# Nanobody mutations against a ribonuclease P protein

The target was the ribonuclease P protein component from *Marinobacter nauticus*.

Target sequence: MKALTFPKSHRLLKPSDYSRVFNDVTLKVPHRNFLILASANSLGHARVGLIFSKKNLRLAVQRNRIKRQVRETFRLQPDLPGLDIIVLGRQGLDRLDNDTVRSSLNDLWHRVKKKYRQSTPDQSVGNPRGTE

Starting nanobody, numbered sequentially along the chain: QVQLVESGGGLVQAGGSLRLSCAASGSIFEILIMGWYRQAPGKQRELVAAIIAFGLTRYGDFVKGRFTISRGNAKNTVYLQMNSLSVEDTAVYYCAALILDDDNRINEYWGQGTQVTVSS

This is the structural model for those sequences.
Amino acid sequence: MKALTFPKSHRLLKPSDYSRVFNDVTLKVPHRNFLILASANSLGHARVGLIFSKKNLRLAVQRNRIKRQVRETFRLQPDLPGLDIIVLGRQGLDRLDNDTVRSSLNDLWHRVKKKYRQSTPDQSVGNPRGTE
Amino acid sequence: QVQLVESGGGLVQAGGSLRLSCAASGSIFEILIMGWYRQAPGKQRELVAAIIAFGLTRYGDFVKGRFTISRGNAKNTVYLQMNSLSVEDTAVYYCAALILDDDNRINEYWGQGTQVTVSS
């Protein structure tokens, strides 16, 4: 069960990866305690980067707890589109238990997929059945 | 609204040093990127250095370890320490920031630019 990996090919590792997304956000998914910013990539699979600053999560143990939940829920998503995704933490995350964090993240991943299908008219990465 | 206020430019001899500063003020939830771009006459604007949220740094290839970007103790301030300057570093240097507001909007802000001139 814990044998699934989070390979480097599915991570935003370089500063330039983050700045590229920030400068070309094509998809936003807001939440009370998270914000997802994403930009289309040409890799055919999703990559994820994490921003959980001391400003919003003061304790390192809390930042690591939330980071783990993001990684665990991300890697279990079977059909995330070709997006570079940044998950930002907002205030109040440290007060949420793990079950609430996990359910919120799974809802967020669902909403990313839904919004991507609705918003890909000019990137030629959309649904082959036509444009909306 | 947000304002970026730059200082520290000027004339310096080759081999010398300058320190640029930029302070952001106004309605700011999170600074996503803050840093410096430069533009020499007849050239395209290019990245010099940036701090991305939570402290990742990025430098233009031409920097080659000569410049260092850092956060100041003052809130929402960045510094660019520029050492071993050469004539090729002569340009207008712009502070720039991508800022997330409380309504989840991302806006780009630029300073007015400060001239750096390196004489031989």
């Amino acid at each position: 069960m814990k044998a699934l990996t989070f390979p480097k090919s599915h991570r935003l590792l370089k500063p330039s990866d983050y700045s590229r997304v920030f400068n070309d956000v094509t998809l936003k998914v807001p939440h009370r305690n998270f914000l997802i910013l994403a930009s289309a990539n040409s890799l055919g699979h999703a990559r994820v980067g994490l921003i959980f600053s001391k400003k919003n999560l003061r304790l390192a143990v809390q930042r690591n707890r939330i980071k783990r939940q993001v990684r665990e829920t991300f890697r279990l998503q079977p059909d995330l589109p070709g997006l570079d995704i940044i998950v930002l933490g907002r205030q109040g995350l440290d007060r949420l238990d793990n079950d609430t964090v996990r359910s919120s993240l799974n809802d967020l991943w669902h909403r990313v997929k839904k919004k991507y299908r609705q918003s890909t008219p000019d990137q030629s990465v959309g649904n082959p059945r036509g444009t909306e | 609204q947000v304002q970026l206020v730059e200082s520290g430019g000027g004339l310096v001899q080759a081999g010398g040093s300058l320190r640029l500063s930029c302070a952001a003020s106004g309605s700011i939830f999170e600074i996503l990127i803050m840093g410096w771009y430069r533009q020499a006459p007849g050239k395209q604007r290019e990245l010099v250095a940036a701090i991305i949220a939570f402290g990742l740094t990025r430098y233009g290839d031409f920097v080659k370890g000569r410049f260092t970007i850092s956060r100041g103790n003052a809130k929402n301030t960045v510094y660019l320490q520029m050492n071993s300057l050469s004539v090729e570093d002569t340009a207008v240097y712009y502070c720039a920031a991508l800022i997330l507001d409380d309504d989840n909007r991302i806006n780009e802000y630029w300073g007015q630019g400060t001239q750096v001139t390196v004489s031989s």

All structures and binding changes described here came from a model's predictions of the interface, and none was measured.

## N104D

The first candidate, N104D in CDR3, came out behind the starting design in the prediction. N104 had hydrogen-bonded to target R90 and, through its backbone, to target K28. Aspartate might have been expected to suit an arginine partner, but the model could not place the variant reliably, so the cause remained unclear.

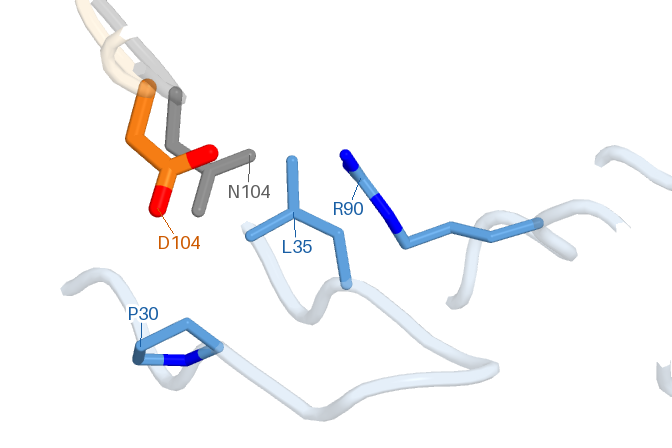
N104D overlaid on the parent's pose near target P30, L35 and R90, with the old side chain gray, the new one orange and target residues blue. The close-ups each come from a single predicted structure, whose polar contacts are dashed; the text follows the consensus of the predictions, so the two can differ.

## L32F

With L32F in CDR1, the modelled interaction got much weaker. L32 had rested against target F22, whereas the variant had no dependable binding mode. A rigid aromatic ring may have been too large for the space that leucine filled.

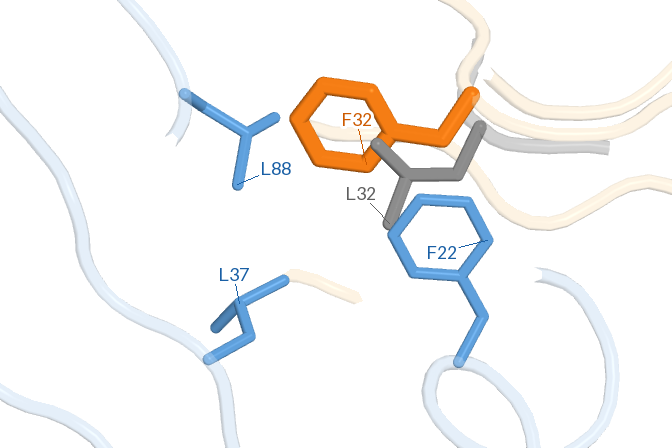
L32F superimposed on the parent's pose, with target F22, L37 and L88.

## D102K

The charge reversal D102K in CDR3 gave a predicted loss. D102 had made no lasting contact with the target, and the lysine variant's placement was uncertain, so contacts did not explain the result. Added positive charge may have been unfavorable near a target site carrying several basic residues.

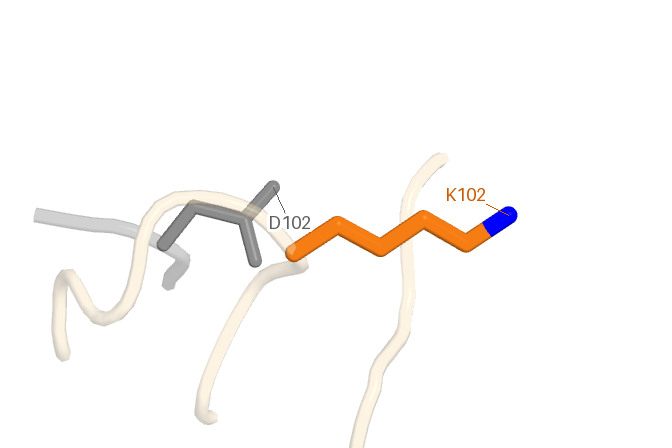
D102K, with no target residue near enough to be drawn.

## L56D

L56D in CDR2 was predicted to destabilize the complex severely. The leucine had lain against target P15 and Y18, and no convincing arrangement emerged with aspartate. Those rings probably favored a hydrocarbon partner over a short, charged group that is costly to remove from water.

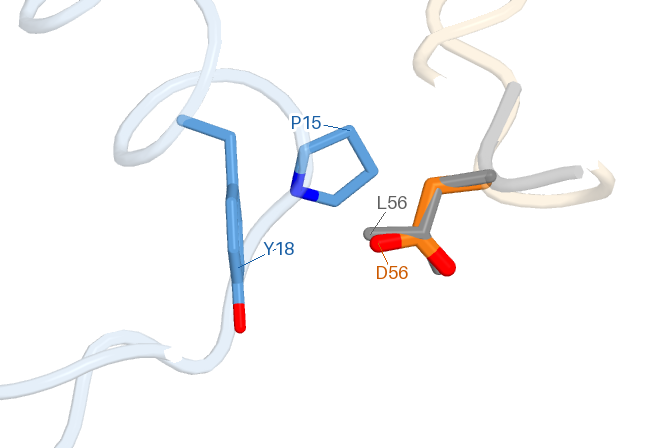
L56D laid onto the parent's pose beside target P15 and Y18.

## L32M

The L32M candidate fell far behind in the prediction. It replaced the leucine that touched target F22, and the resulting complex could not be modelled with confidence. Since both methionine and phenylalanine are hydrophobic, the position appeared to depend on leucine's compact, branched shape as well as its nonpolar character.

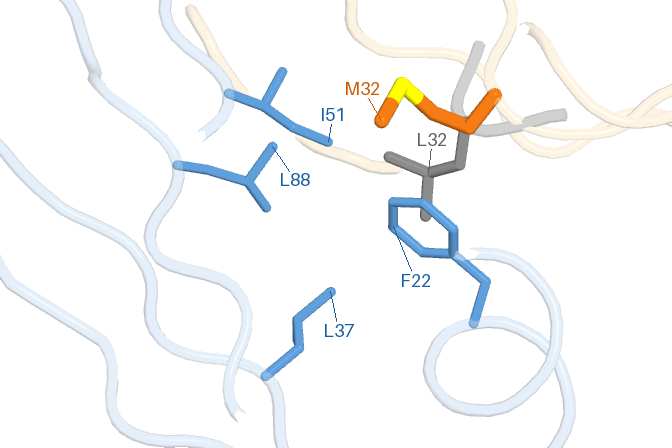
L32M among target F22, L37, I51 and L88.

## I33Y

The predicted effect of I33Y in CDR1 was negative. I33 had sat against S19 and F22 on a target helix, while the tyrosine variant lacked a well-defined pose. Its large ring may have been difficult to accommodate against that helix.

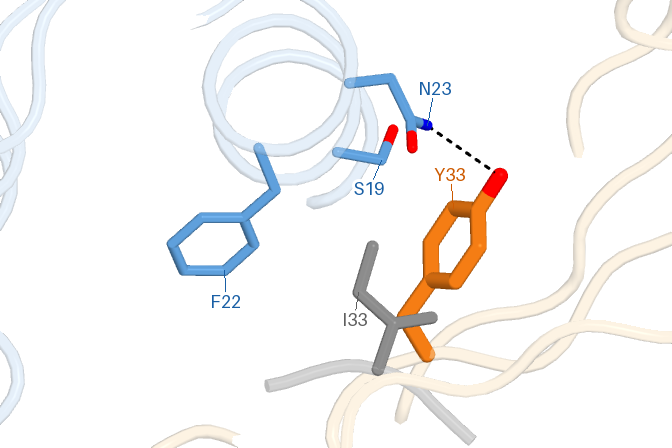
I33Y beside target S19, F22 and N23.

## F54Y

F54Y in CDR2 left the modelled interaction essentially unchanged and was not adopted. F54 had packed against target I51. Tyrosine extended that packing to target F52 and S53 and hydrogen-bonded to the backbone of the same stretch. The cost of stripping water from the hydroxyl may have offset these added contacts.

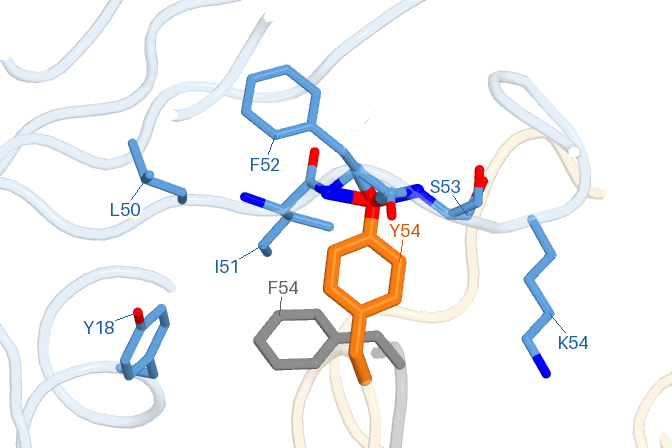
F54Y with target Y18 and the segment from L50 to K54.

## F54D

Aspartate at the same position, F54D, weakened the modelled interaction. The ring that had met target I51 was removed, and the nanobody's placement became uncertain. Lost packing or a partly buried charge could have been responsible, and this candidate alone could not distinguish them.

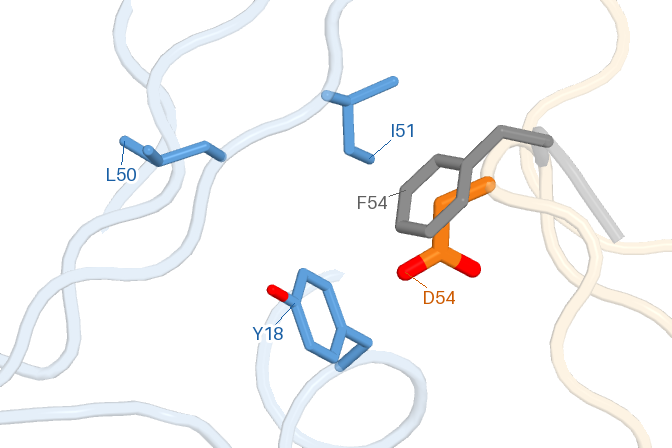
F54D overlaid on the parent's pose, with target Y18, L50 and I51.

## F54N

F54N produced a large predicted gain, and this candidate replaced the starting design as the parent sequence. Asparagine kept the contact with target I51, packed against target Y18, and formed hydrogen bonds to Y18 and the backbone of target L50. Nearby, binder R58 shifted from target S16 and S19 to P15, and binder I52 lost contact with target F22.

The series at position 54 suggested that this site preferred a small, neutral, polar group. Asparagine is close to aspartate in size, but its amide carries no charge and can donate hydrogen bonds as well as accept them.

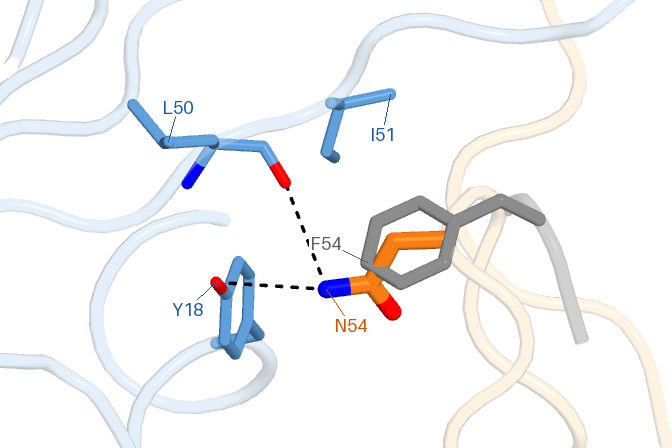
F54N alongside target Y18, L50 and I51.

## E30N

E30N in CDR1 came out behind the new parent sequence in the prediction. E30, which had formed a salt bridge with target K55 in the starting design, by now only grazed target S53 and N56. Asparagine merely brushed target L88. Such marginal contacts explained little, although losing a negative charge near a basic target loop may have mattered.

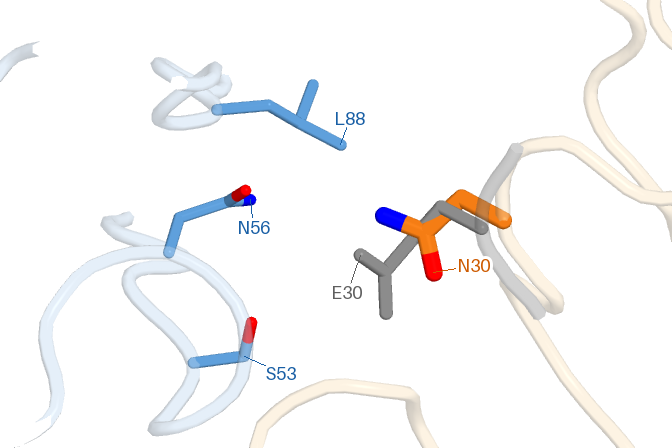
E30N with target S53, N56 and L88.

## L98K

L98K in CDR3 was predicted to stabilize the complex and joined F54N in the parent sequence. Leucine had made only glancing contact with target F22 and N23, whereas lysine hydrogen-bonded to N23. A longer side chain ending in a donor seemed to suit this polar partner better than a loosely engaged hydrophobic one.

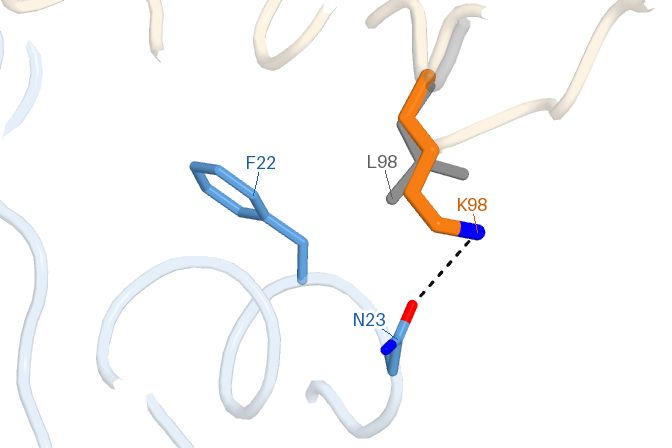
L98K next to target F22 and N23.

## K98I

Changing that lysine through K98I had a negative predicted effect, so K98 stayed. Isoleucine packed against target F22 and N23 but could not supply the hydrogen bond, and binder I106 moved from target F22 to L37. With both leucine and isoleucine ranking below lysine, the polar contact appeared more valuable here than nonpolar packing.

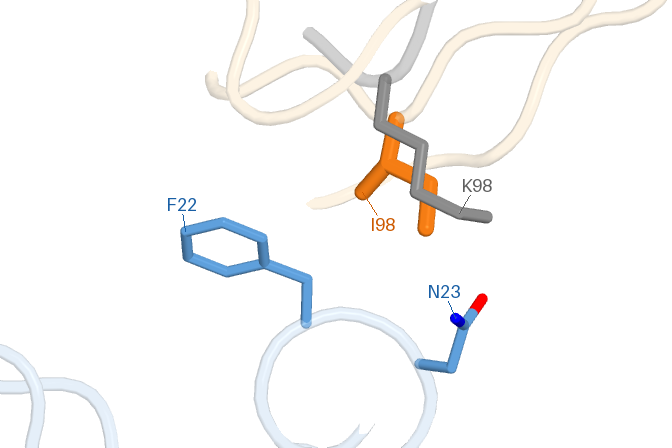
K98I next to target F22 and N23.

## R58L

R58L in CDR2 drew roughly level with the parent sequence in the prediction, and arginine was retained. Both side chains lay against target P15. Binder I52 regained contact with target F22 while binder I106 lost it, and the hydrogen bond from binder K98 to target N23 disappeared. These changes may have balanced out, and the charge at position 58 seemed dispensable.

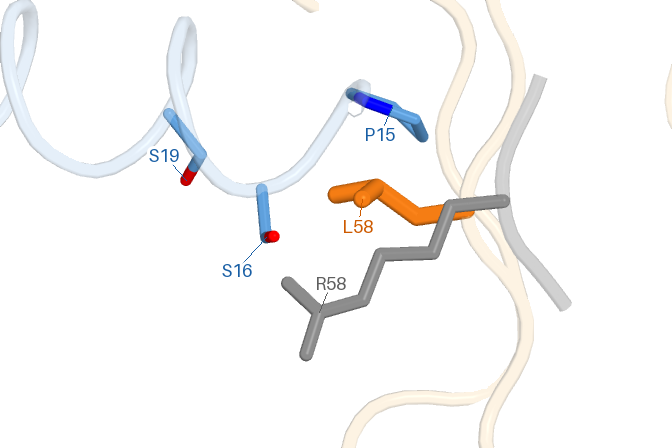
R58L near target P15, S16 and S19.

## L56I

The conservative mutation L56I brought a predicted loss. Isoleucine touched target P15 and Y18 just as leucine had, so the contacts offered no explanation. Branching closer to the backbone may have subtly worsened the fit.

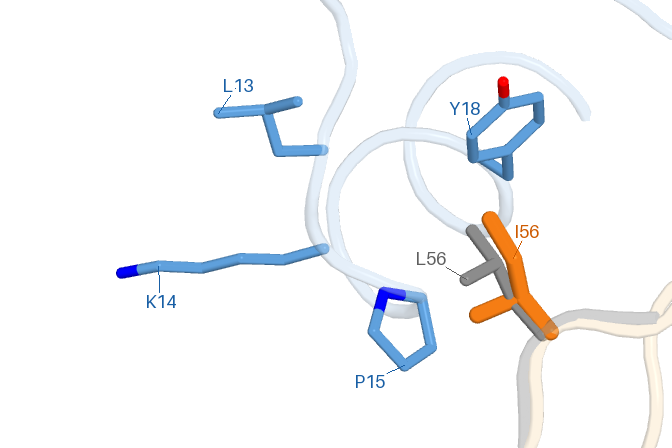
L56I with target L13, K14, P15 and Y18.

## L56D revisited

When L56D was introduced into the parent sequence carrying F54N+L98K, the modelled interaction again got weaker. Aspartate kept leucine's contact with target P15 but not with Y18. Binder N54 also lost its hydrogen bond to the target L50 backbone, and binder I106 left target F22, although binder R58 gained a hydrogen bond to target S19. Leucine may therefore have both covered target Y18 and helped position the surrounding CDR2 loop.

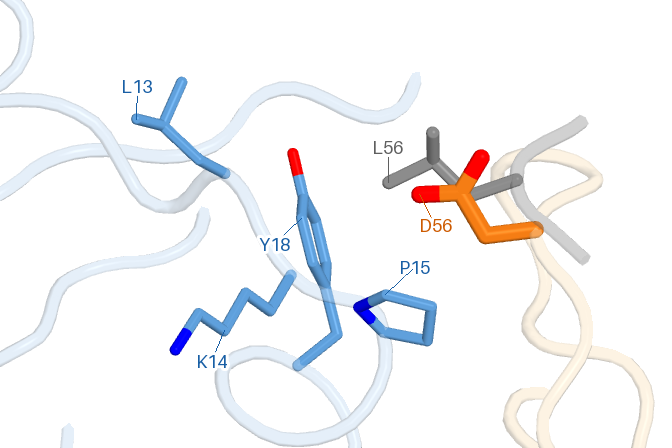
L56D with target L13, K14, P15 and Y18.

## I33E

The I33E candidate came out ahead in the prediction and was kept. Glutamate preserved isoleucine's packing against target F22 and added a hydrogen bond to target S19, while binder I52 recovered its own contact with F22. Unlike bulky tyrosine, glutamate plausibly matched both features of the helix, offering flexible methylene groups to the ring and a carboxylate to the serine hydroxyl.

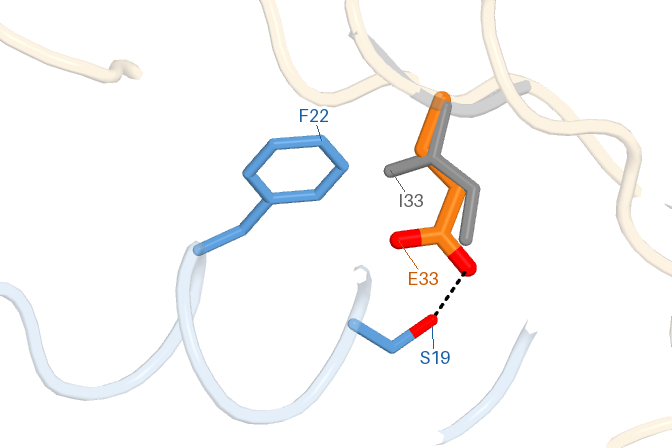
I33E beside target S19 and F22.

## I33E+F54N+L98K

The best candidate overall carried I33E+F54N+L98K. It came out far ahead of the starting design in the prediction, with a confidently modelled interface.

Final sequence: QVQLVESGGGLVQAGGSLRLSCAASGSIFEILEMGWYRQAPGKQRELVAAIIANGLTRYGDFVKGRFTISRGNAKNTVYLQMNSLSVEDTAVYYCAAKILDDDNRINEYWGQGTQVTVSS

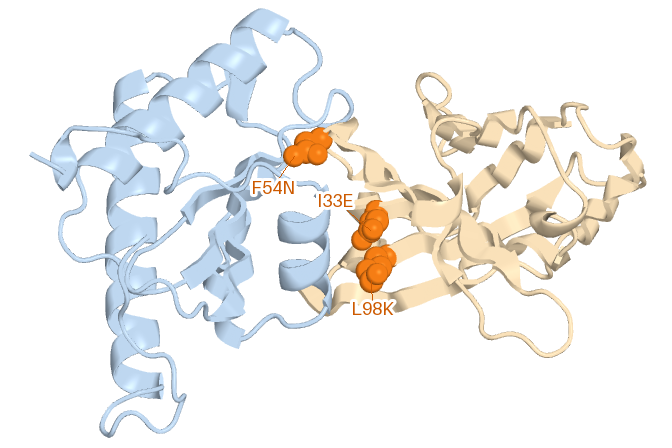
The whole final complex, with the target pale blue, the binder pale orange and the side chains of I33E+F54N+L98K as orange spheres.

The predictions favored a binder that covered target P15, Y18 and F22 with closely fitting aliphatic side chains and placed hydrogen-bonding groups around them. Binder L32, I52 and L56 supplied much of this packing, and leucine outranked every replacement tried at positions 32 and 56. Among the polar positions, the model preferred a small neutral amide at 54 for target Y18 and the L50 backbone, glutamate at 33 for target S19, and lysine at 98 for target N23. It also favored retaining binder N104 opposite target K28 and R90, along with the binder's acidic E30 and D102, while position 58 accepted arginine or leucine.

The changes to avoid, by these predictions, were aromatic bulk at binder positions 32 and 33, aspartate at 54, 56 or 104, and a purely hydrophobic side chain at 98. Even conservative replacements of L32 and L56 carried a predicted cost, which suggested that this surface was selective for shape as well as chemistry.